The site on CusF, a bacterial copper and silver efflux protein, posed a problem of mixed chemistry. Methionine, valine and tyrosine side chains lay beside exposed backbone groups and were bordered by arginine and lysine, so a helical minibinder of 63 residues faced nonpolar surface, hydrogen-bonding groups and charge all at once. Every structure and outcome described here was predicted, and none rests on a binding measurement.

Target sequence: MKKVMMFFVACALTATSAMADEHDAMTEGELRKIDQAGQRVTLRHGPIDNLKMPPMTMVFRVQDASDLEGLTAGDKVRFHAEEENGSYVVTELEKAD

Starting binder: SLREMIEAEILFRLQTFHQDYLPETGDKAKAIRLSEEILDGLDVSQELRDDFKQHLEFMRNRN

Target residues are marked as CusF's throughout, and all others belong to the binder. At the start, helix 1 lay against CusF Lys33, Arg40, Thr57 and Val59, while helix 3 reached CusF Arg44, Met53, Met56 and Tyr88. Each design was made from, and compared with, the best one so far, called the incumbent.

## Design 1

Gln19 to Glu with Asp51 to Leu was computed to be strongly unfavorable. Gln19 had hydrogen-bonded to the backbone of CusF Val59, and Asp51 had formed a salt bridge with CusF Arg44. Glutamate lacks the amide donor and leucine the charge, but the mutant could not be placed reliably, so the cause remained uncertain.

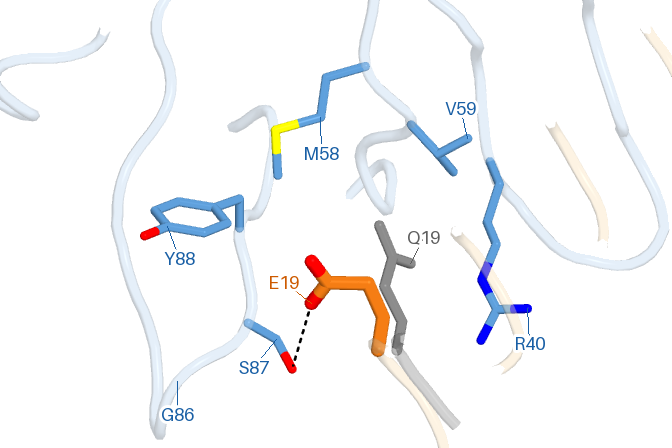
Gln19 to Glu near CusF Arg40 and Val59, with the old side chain gray, the new one orange and target residues blue. In every panel, a dashed line is a polar contact in that particular model; the text counts only contacts that most of the models share.

## Design 2

With Gln15 to Arg and Glu47 to Leu, the modelled interaction got weaker. Arg15 rested on CusF Thr57 and Val59 without the glutamine's hydrogen bonds to their backbone, and Leu47 gave up salt bridges to CusF Arg32 and Arg44. New contacts from Gln19 and Asp51 apparently did not compensate.

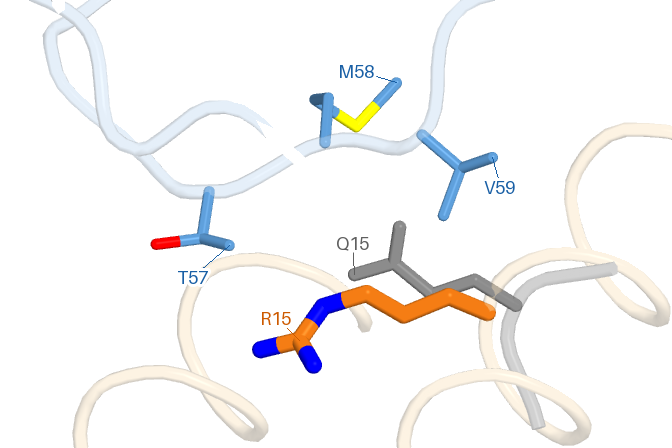
Gln15 to Arg beside CusF Thr57, Met58 and Val59.

## Design 3

His55 to Tyr, in helix 3, was predicted to be helpful and was carried forward. The histidine had only grazed CusF Met56, whereas the tyrosine lay against both CusF Met56 and Met58. Aromatic rings associate well with the polarizable sulfur of methionine, which probably explains the gain. Arg62 also acquired a hydrogen bond to the backbone of CusF Gly86.

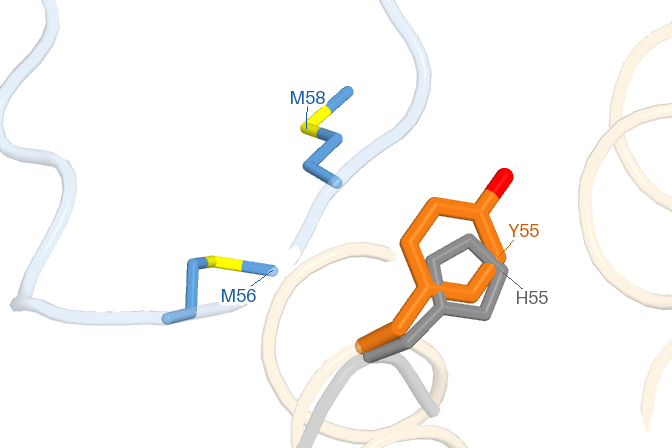
His55 to Tyr beside CusF Met56 and Met58.

## Design 4

The combination of Thr16 to Gln, Gln19 to Val, Gln54 to Trp and Phe58 to Lys was inferior by the score. Phe58 had covered CusF Met53, Pro54, Met56 and Tyr88, but lysine only brushed the last of these. In a shifted pose, Trp54 took over that patch, and Gln16 hydrogen-bonded to CusF Arg40. However, positions 15, 19 and 54 each lost a hydrogen bond to the target backbone, which may have outweighed the new contacts.

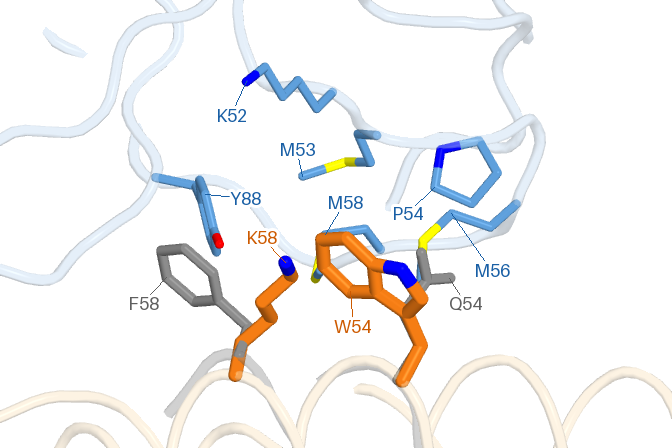
Gln54 to Trp and Phe58 to Lys near CusF Met53, Met56 and Tyr88, with the old binder laid onto the new pose.

## Design 5

Leu11 to Thr together with Gln19 to Met was predicted to be harmful. Leucine had rested on CusF Thr57, which the shorter threonine hardly reached. Met19 lay along CusF Arg40 and Val59 but could not keep the backbone hydrogen bond. Either loss could have been responsible.

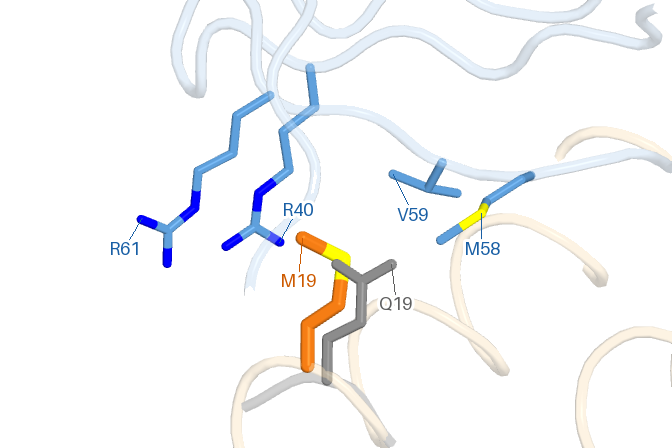
Gln19 to Met beside CusF Arg40, Val59 and Arg61.

## Design 6

The modelled interaction got weaker with Gln15 to Ser alone. Serine still touched CusF Val59, but lost the contact with CusF Met58 and the hydrogen bonds to the backbone of CusF Thr57 and Val59. It was presumably too short to span the gap from helix to strand.

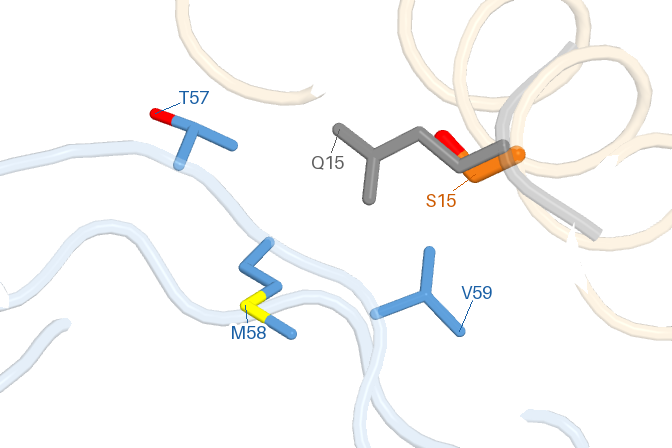
Gln15 to Ser beside CusF Thr57, Met58 and Val59.

## Design 7

A design carrying Leu11 to Phe, Gln15 to Ser, Lys53 to Leu and Arg62 to Ser was superior by the score and became the incumbent. Where Leu11 had met only CusF Thr57, the phenyl ring spread across CusF Thr42, Thr57, Met58 and Val59. Glu47 also paired with CusF Arg44.

Ser15 again lacked the backbone hydrogen bonds, Ser62 surrendered polar contacts with CusF Glu83, Gly86 and Tyr88, and position 53 had no lasting contact before or after. The wider nonpolar coverage by Phe11 was thus the likeliest source of the gain, although this design did not isolate it.

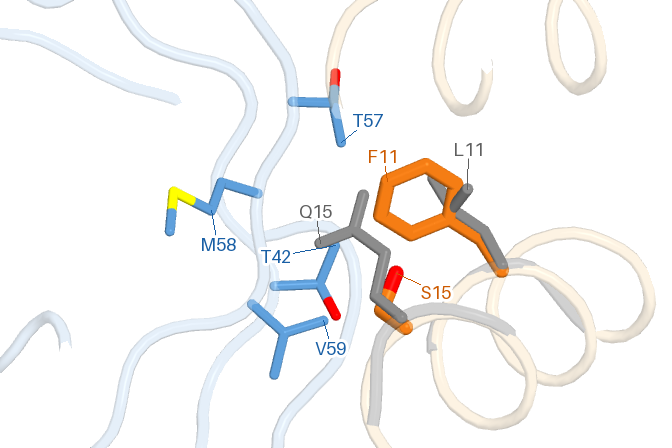
Leu11 to Phe and Gln15 to Ser beside CusF Thr42, Thr57, Met58 and Val59.

## Design 8

Phe11 to Met with Glu47 to His was computed to be unfavorable. Methionine, like the earlier leucine, reached only CusF Thr57, and histidine dropped the salt bridge to CusF Arg44. Hydrophobicity alone may not suffice at position 11, though the lost charge pair could also have contributed.

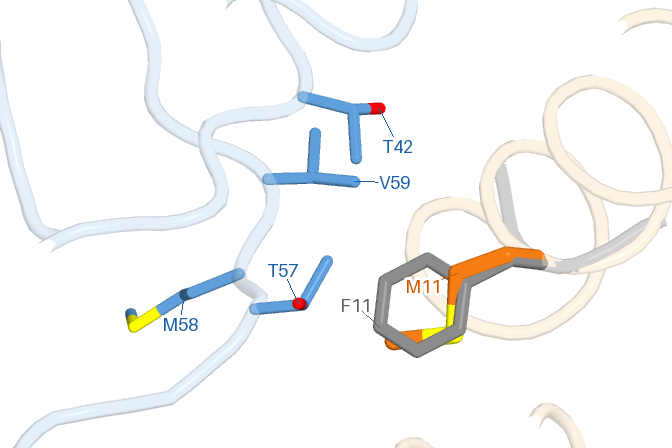
Phe11 to Met near CusF Thr42, Thr57, Met58 and Val59.

## Design 9

Ala8 to Trp and Ser15 to Trp made the modelled interaction much weaker. Both indoles found surface, Trp8 on CusF Lys33 and Thr42, and Trp15 on CusF Met58 and Val59. Yet Phe11 lost CusF Thr42 and Thr57, and Glu9 lost its salt bridge to CusF Lys33. Bulk on either side of Phe11 appeared to crowd out existing contacts.

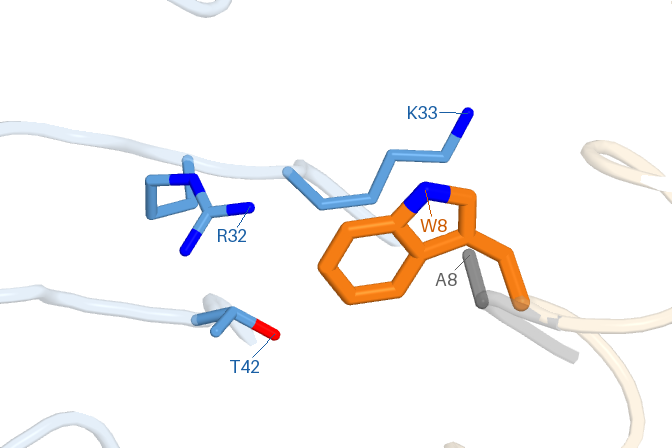
Ala8 to Trp near CusF Arg32, Lys33 and Thr42, with the old binder laid onto the new pose.

## Design 10

Leu22 to Tyr, in helix 1, was inferior by the score. Neither residue engaged the target consistently, so the contacts offered no explanation.

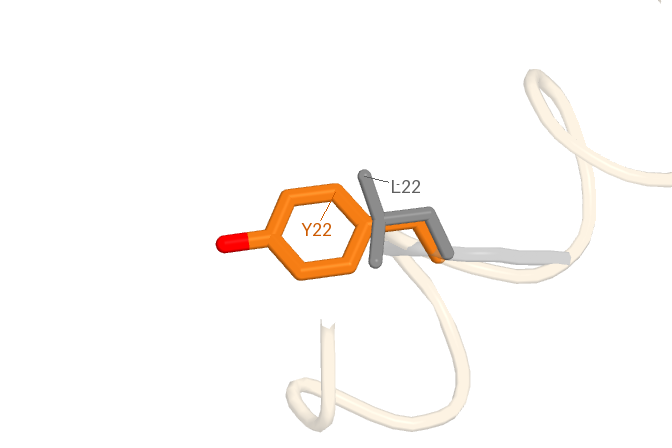
Leu22 to Tyr, with no CusF residue close enough to draw.

## Design 11

Pro23 to Ala in helix 1 and Ile38 to Arg in helix 2 were together computed to be favorable, and both were retained. Neither position held a stable contact with CusF, and Asp20 lost its salt bridge to CusF Arg61, so the interface did not account for the result. Removing a proline may have steadied the helix, but this remained conjecture.

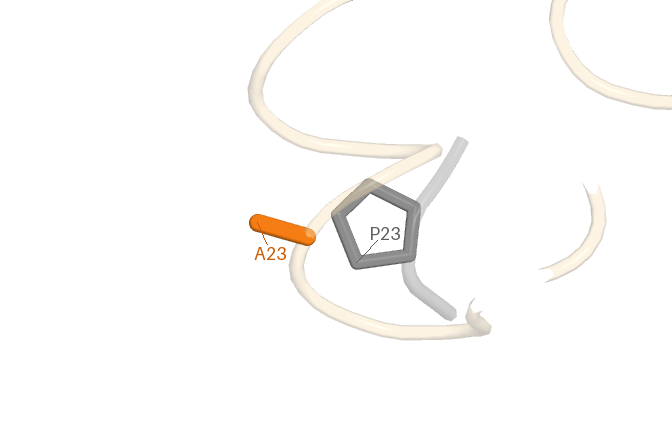
Pro23 to Ala, with no CusF residue within drawing range.

## Design 12

Arg3 to Glu, Met5 to Arg, Phe11 to Leu and Thr16 to Gly were jointly predicted to be very harmful. Leu11 kept only CusF Thr57, and Gly16 all but lost the threonine's contact with CusF Arg40. Positions 3 and 5 stayed off the interface. Thinner packing, perhaps compounded by glycine's low helix propensity, was a plausible cause.

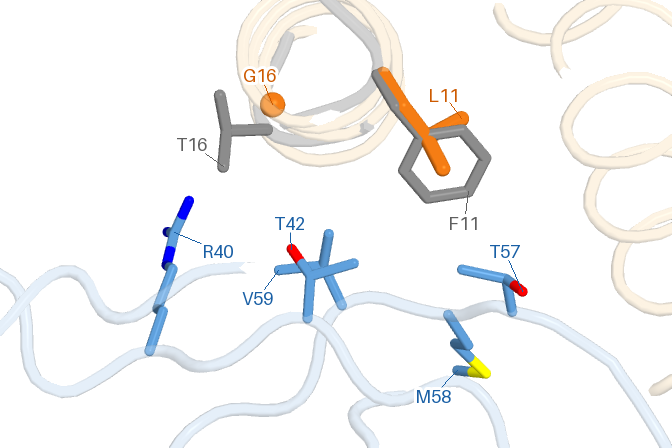
Phe11 to Leu and Thr16 to Gly near CusF Arg40, Thr42, Thr57 and Val59.

## Design 13

The design with Phe11 to Lys, Phe12 to Gln, Gln19 to Leu and Phe58 to Ser was far inferior by the score. No dependable bound arrangement emerged. Phe12 had lain across CusF Lys33, Asp35, Arg40 and Val59, and replacing it along with Phe11 and Phe58 probably stripped both contacting helices of their nonpolar anchors. Leucine also lacked the hydrogen-bonding amide of Gln19.

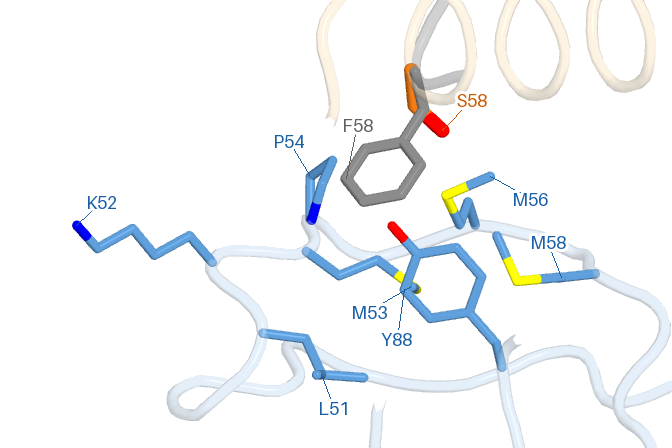
Phe58 to Ser near CusF Met53, Met56, Met58 and Tyr88, with the variant laid onto the earlier pose.

## Design 14

Asp20 to Glu was predicted to be harmless but offered no advantage, and the incumbent stood. The longer acid preserved the salt bridge to CusF Arg40. Gln19 lost its hydrogen bond to that arginine, apparently at little cost.

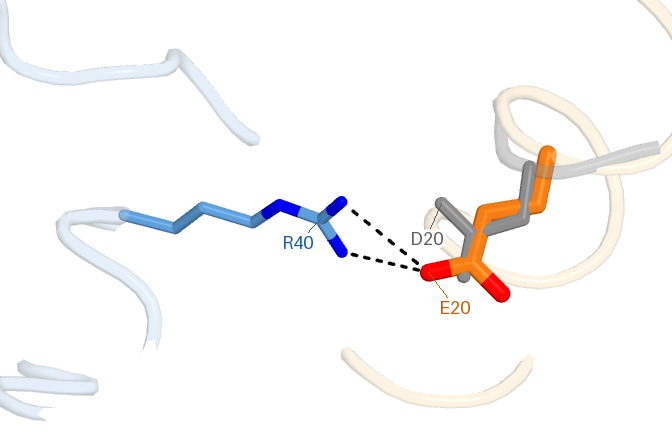
Asp20 to Glu beside CusF Arg40.

## Design 15

After Phe12 to Tyr, Ser15 to Ile, Glu47 to Lys and Gln54 to Lys, the modelled interaction got far weaker. Positions 12, 15 and 54 kept their contacts, and Tyr12 added a hydrogen bond to CusF Asp35. Lys47, however, put a positive charge beside CusF Arg44, which lost its salt bridges to both positions 47 and 51. Repulsion was the most likely cause, although Phe11 also slipped off CusF Val59.

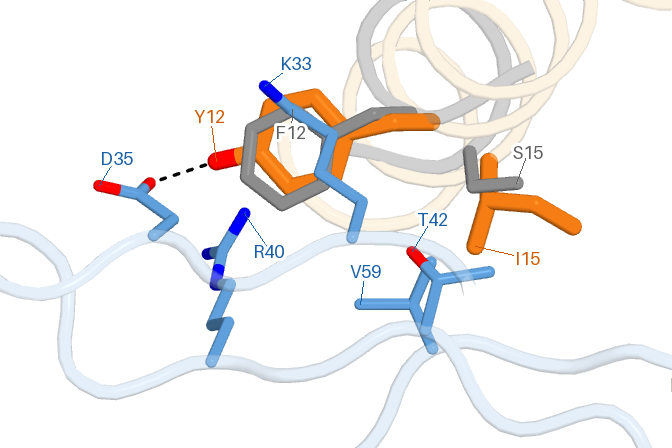
Phe12 to Tyr and Ser15 to Ile near CusF Lys33, Asp35, Arg40 and Val59.

## Design 16

Asp51 to Ser with Gln54 to Ile left the modelled interaction essentially unchanged, and neither mutation was kept. Ser51 gave up the salt bridge to CusF Arg44, while Ile54 lost the hydrogen bond to the backbone of CusF Pro55 and most of the contact with CusF Met56. These contacts seemed dispensable, perhaps in part because Glu47 remained to balance the arginine.

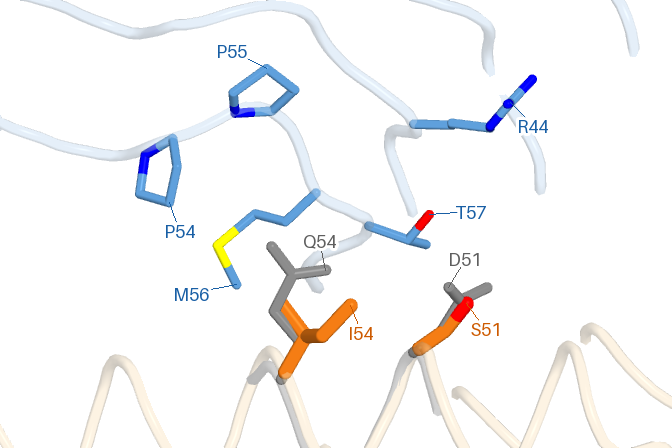
Gln54 to Ile and Asp51 to Ser near CusF Arg44, Pro55 and Met56.

## Design 17

Phe11 to Asn combined with Gln19 to Trp was computed to be highly unfavorable. The small, polar asparagine merely skimmed the surface that phenylalanine had covered. Trp19 spread over CusF Arg40, Val59, Phe60, Arg61 and Ser87 and hydrogen-bonded to the serine, but forfeited the glutamine's hydrogen bonds. Its broad footprint evidently did not make up for the losses.

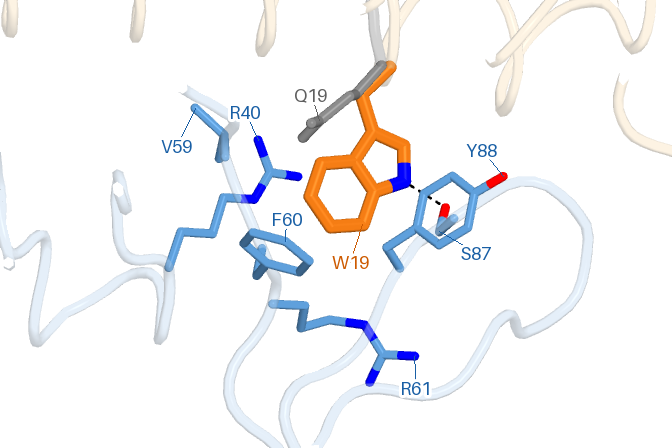
Gln19 to Trp near CusF Arg40, Val59, Phe60, Arg61 and Ser87.

## The best design and what the predictions favored

Design 11 was the best overall, and far superior to the starting binder by the score. It carried Leu11 to Phe, Gln15 to Ser, Pro23 to Ala, Ile38 to Arg, Lys53 to Leu, His55 to Tyr and Arg62 to Ser, and its interface was predicted with confidence.

Final binder: SLREMIEAEIFFRLSTFHQDYLAETGDKAKAIRLSEERLDGLDVSQELRDDFLQYLEFMRNSN

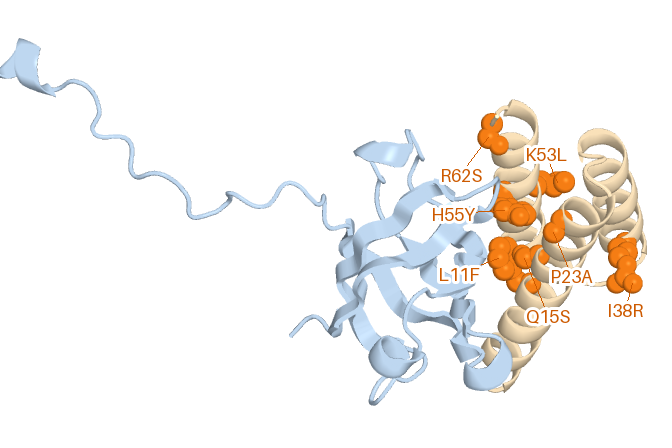
The final complex, with CusF pale blue, the binder pale orange and side chains that differ from the start as orange spheres.

The predictions favored aromatic side chains on both contacting helices: Phe11 and Phe12 on the strands around CusF Val59, and Tyr55 and Phe58 on CusF Met56 and Met58. Of these, only Tyr55 was tested in isolation. Around this core, they favored acids facing the target's basic residues, with Glu9 at CusF Lys33, Asp20 or Glu20 at CusF Arg40, and Glu47 at CusF Arg44. An amide that reached the target backbone seemed valuable at position 19, since every design replacing Gln19 fared worse, though always with other mutations present. Glutamine was also preferred to serine at position 15 in a direct comparison, even though the final binder carried serine.

The computed results argued against small, polar or nonaromatic residues at position 11, paired tryptophans at positions 8 and 15, and positive charge near CusF Arg44. Asp51 and Gln54 appeared more tolerant of change.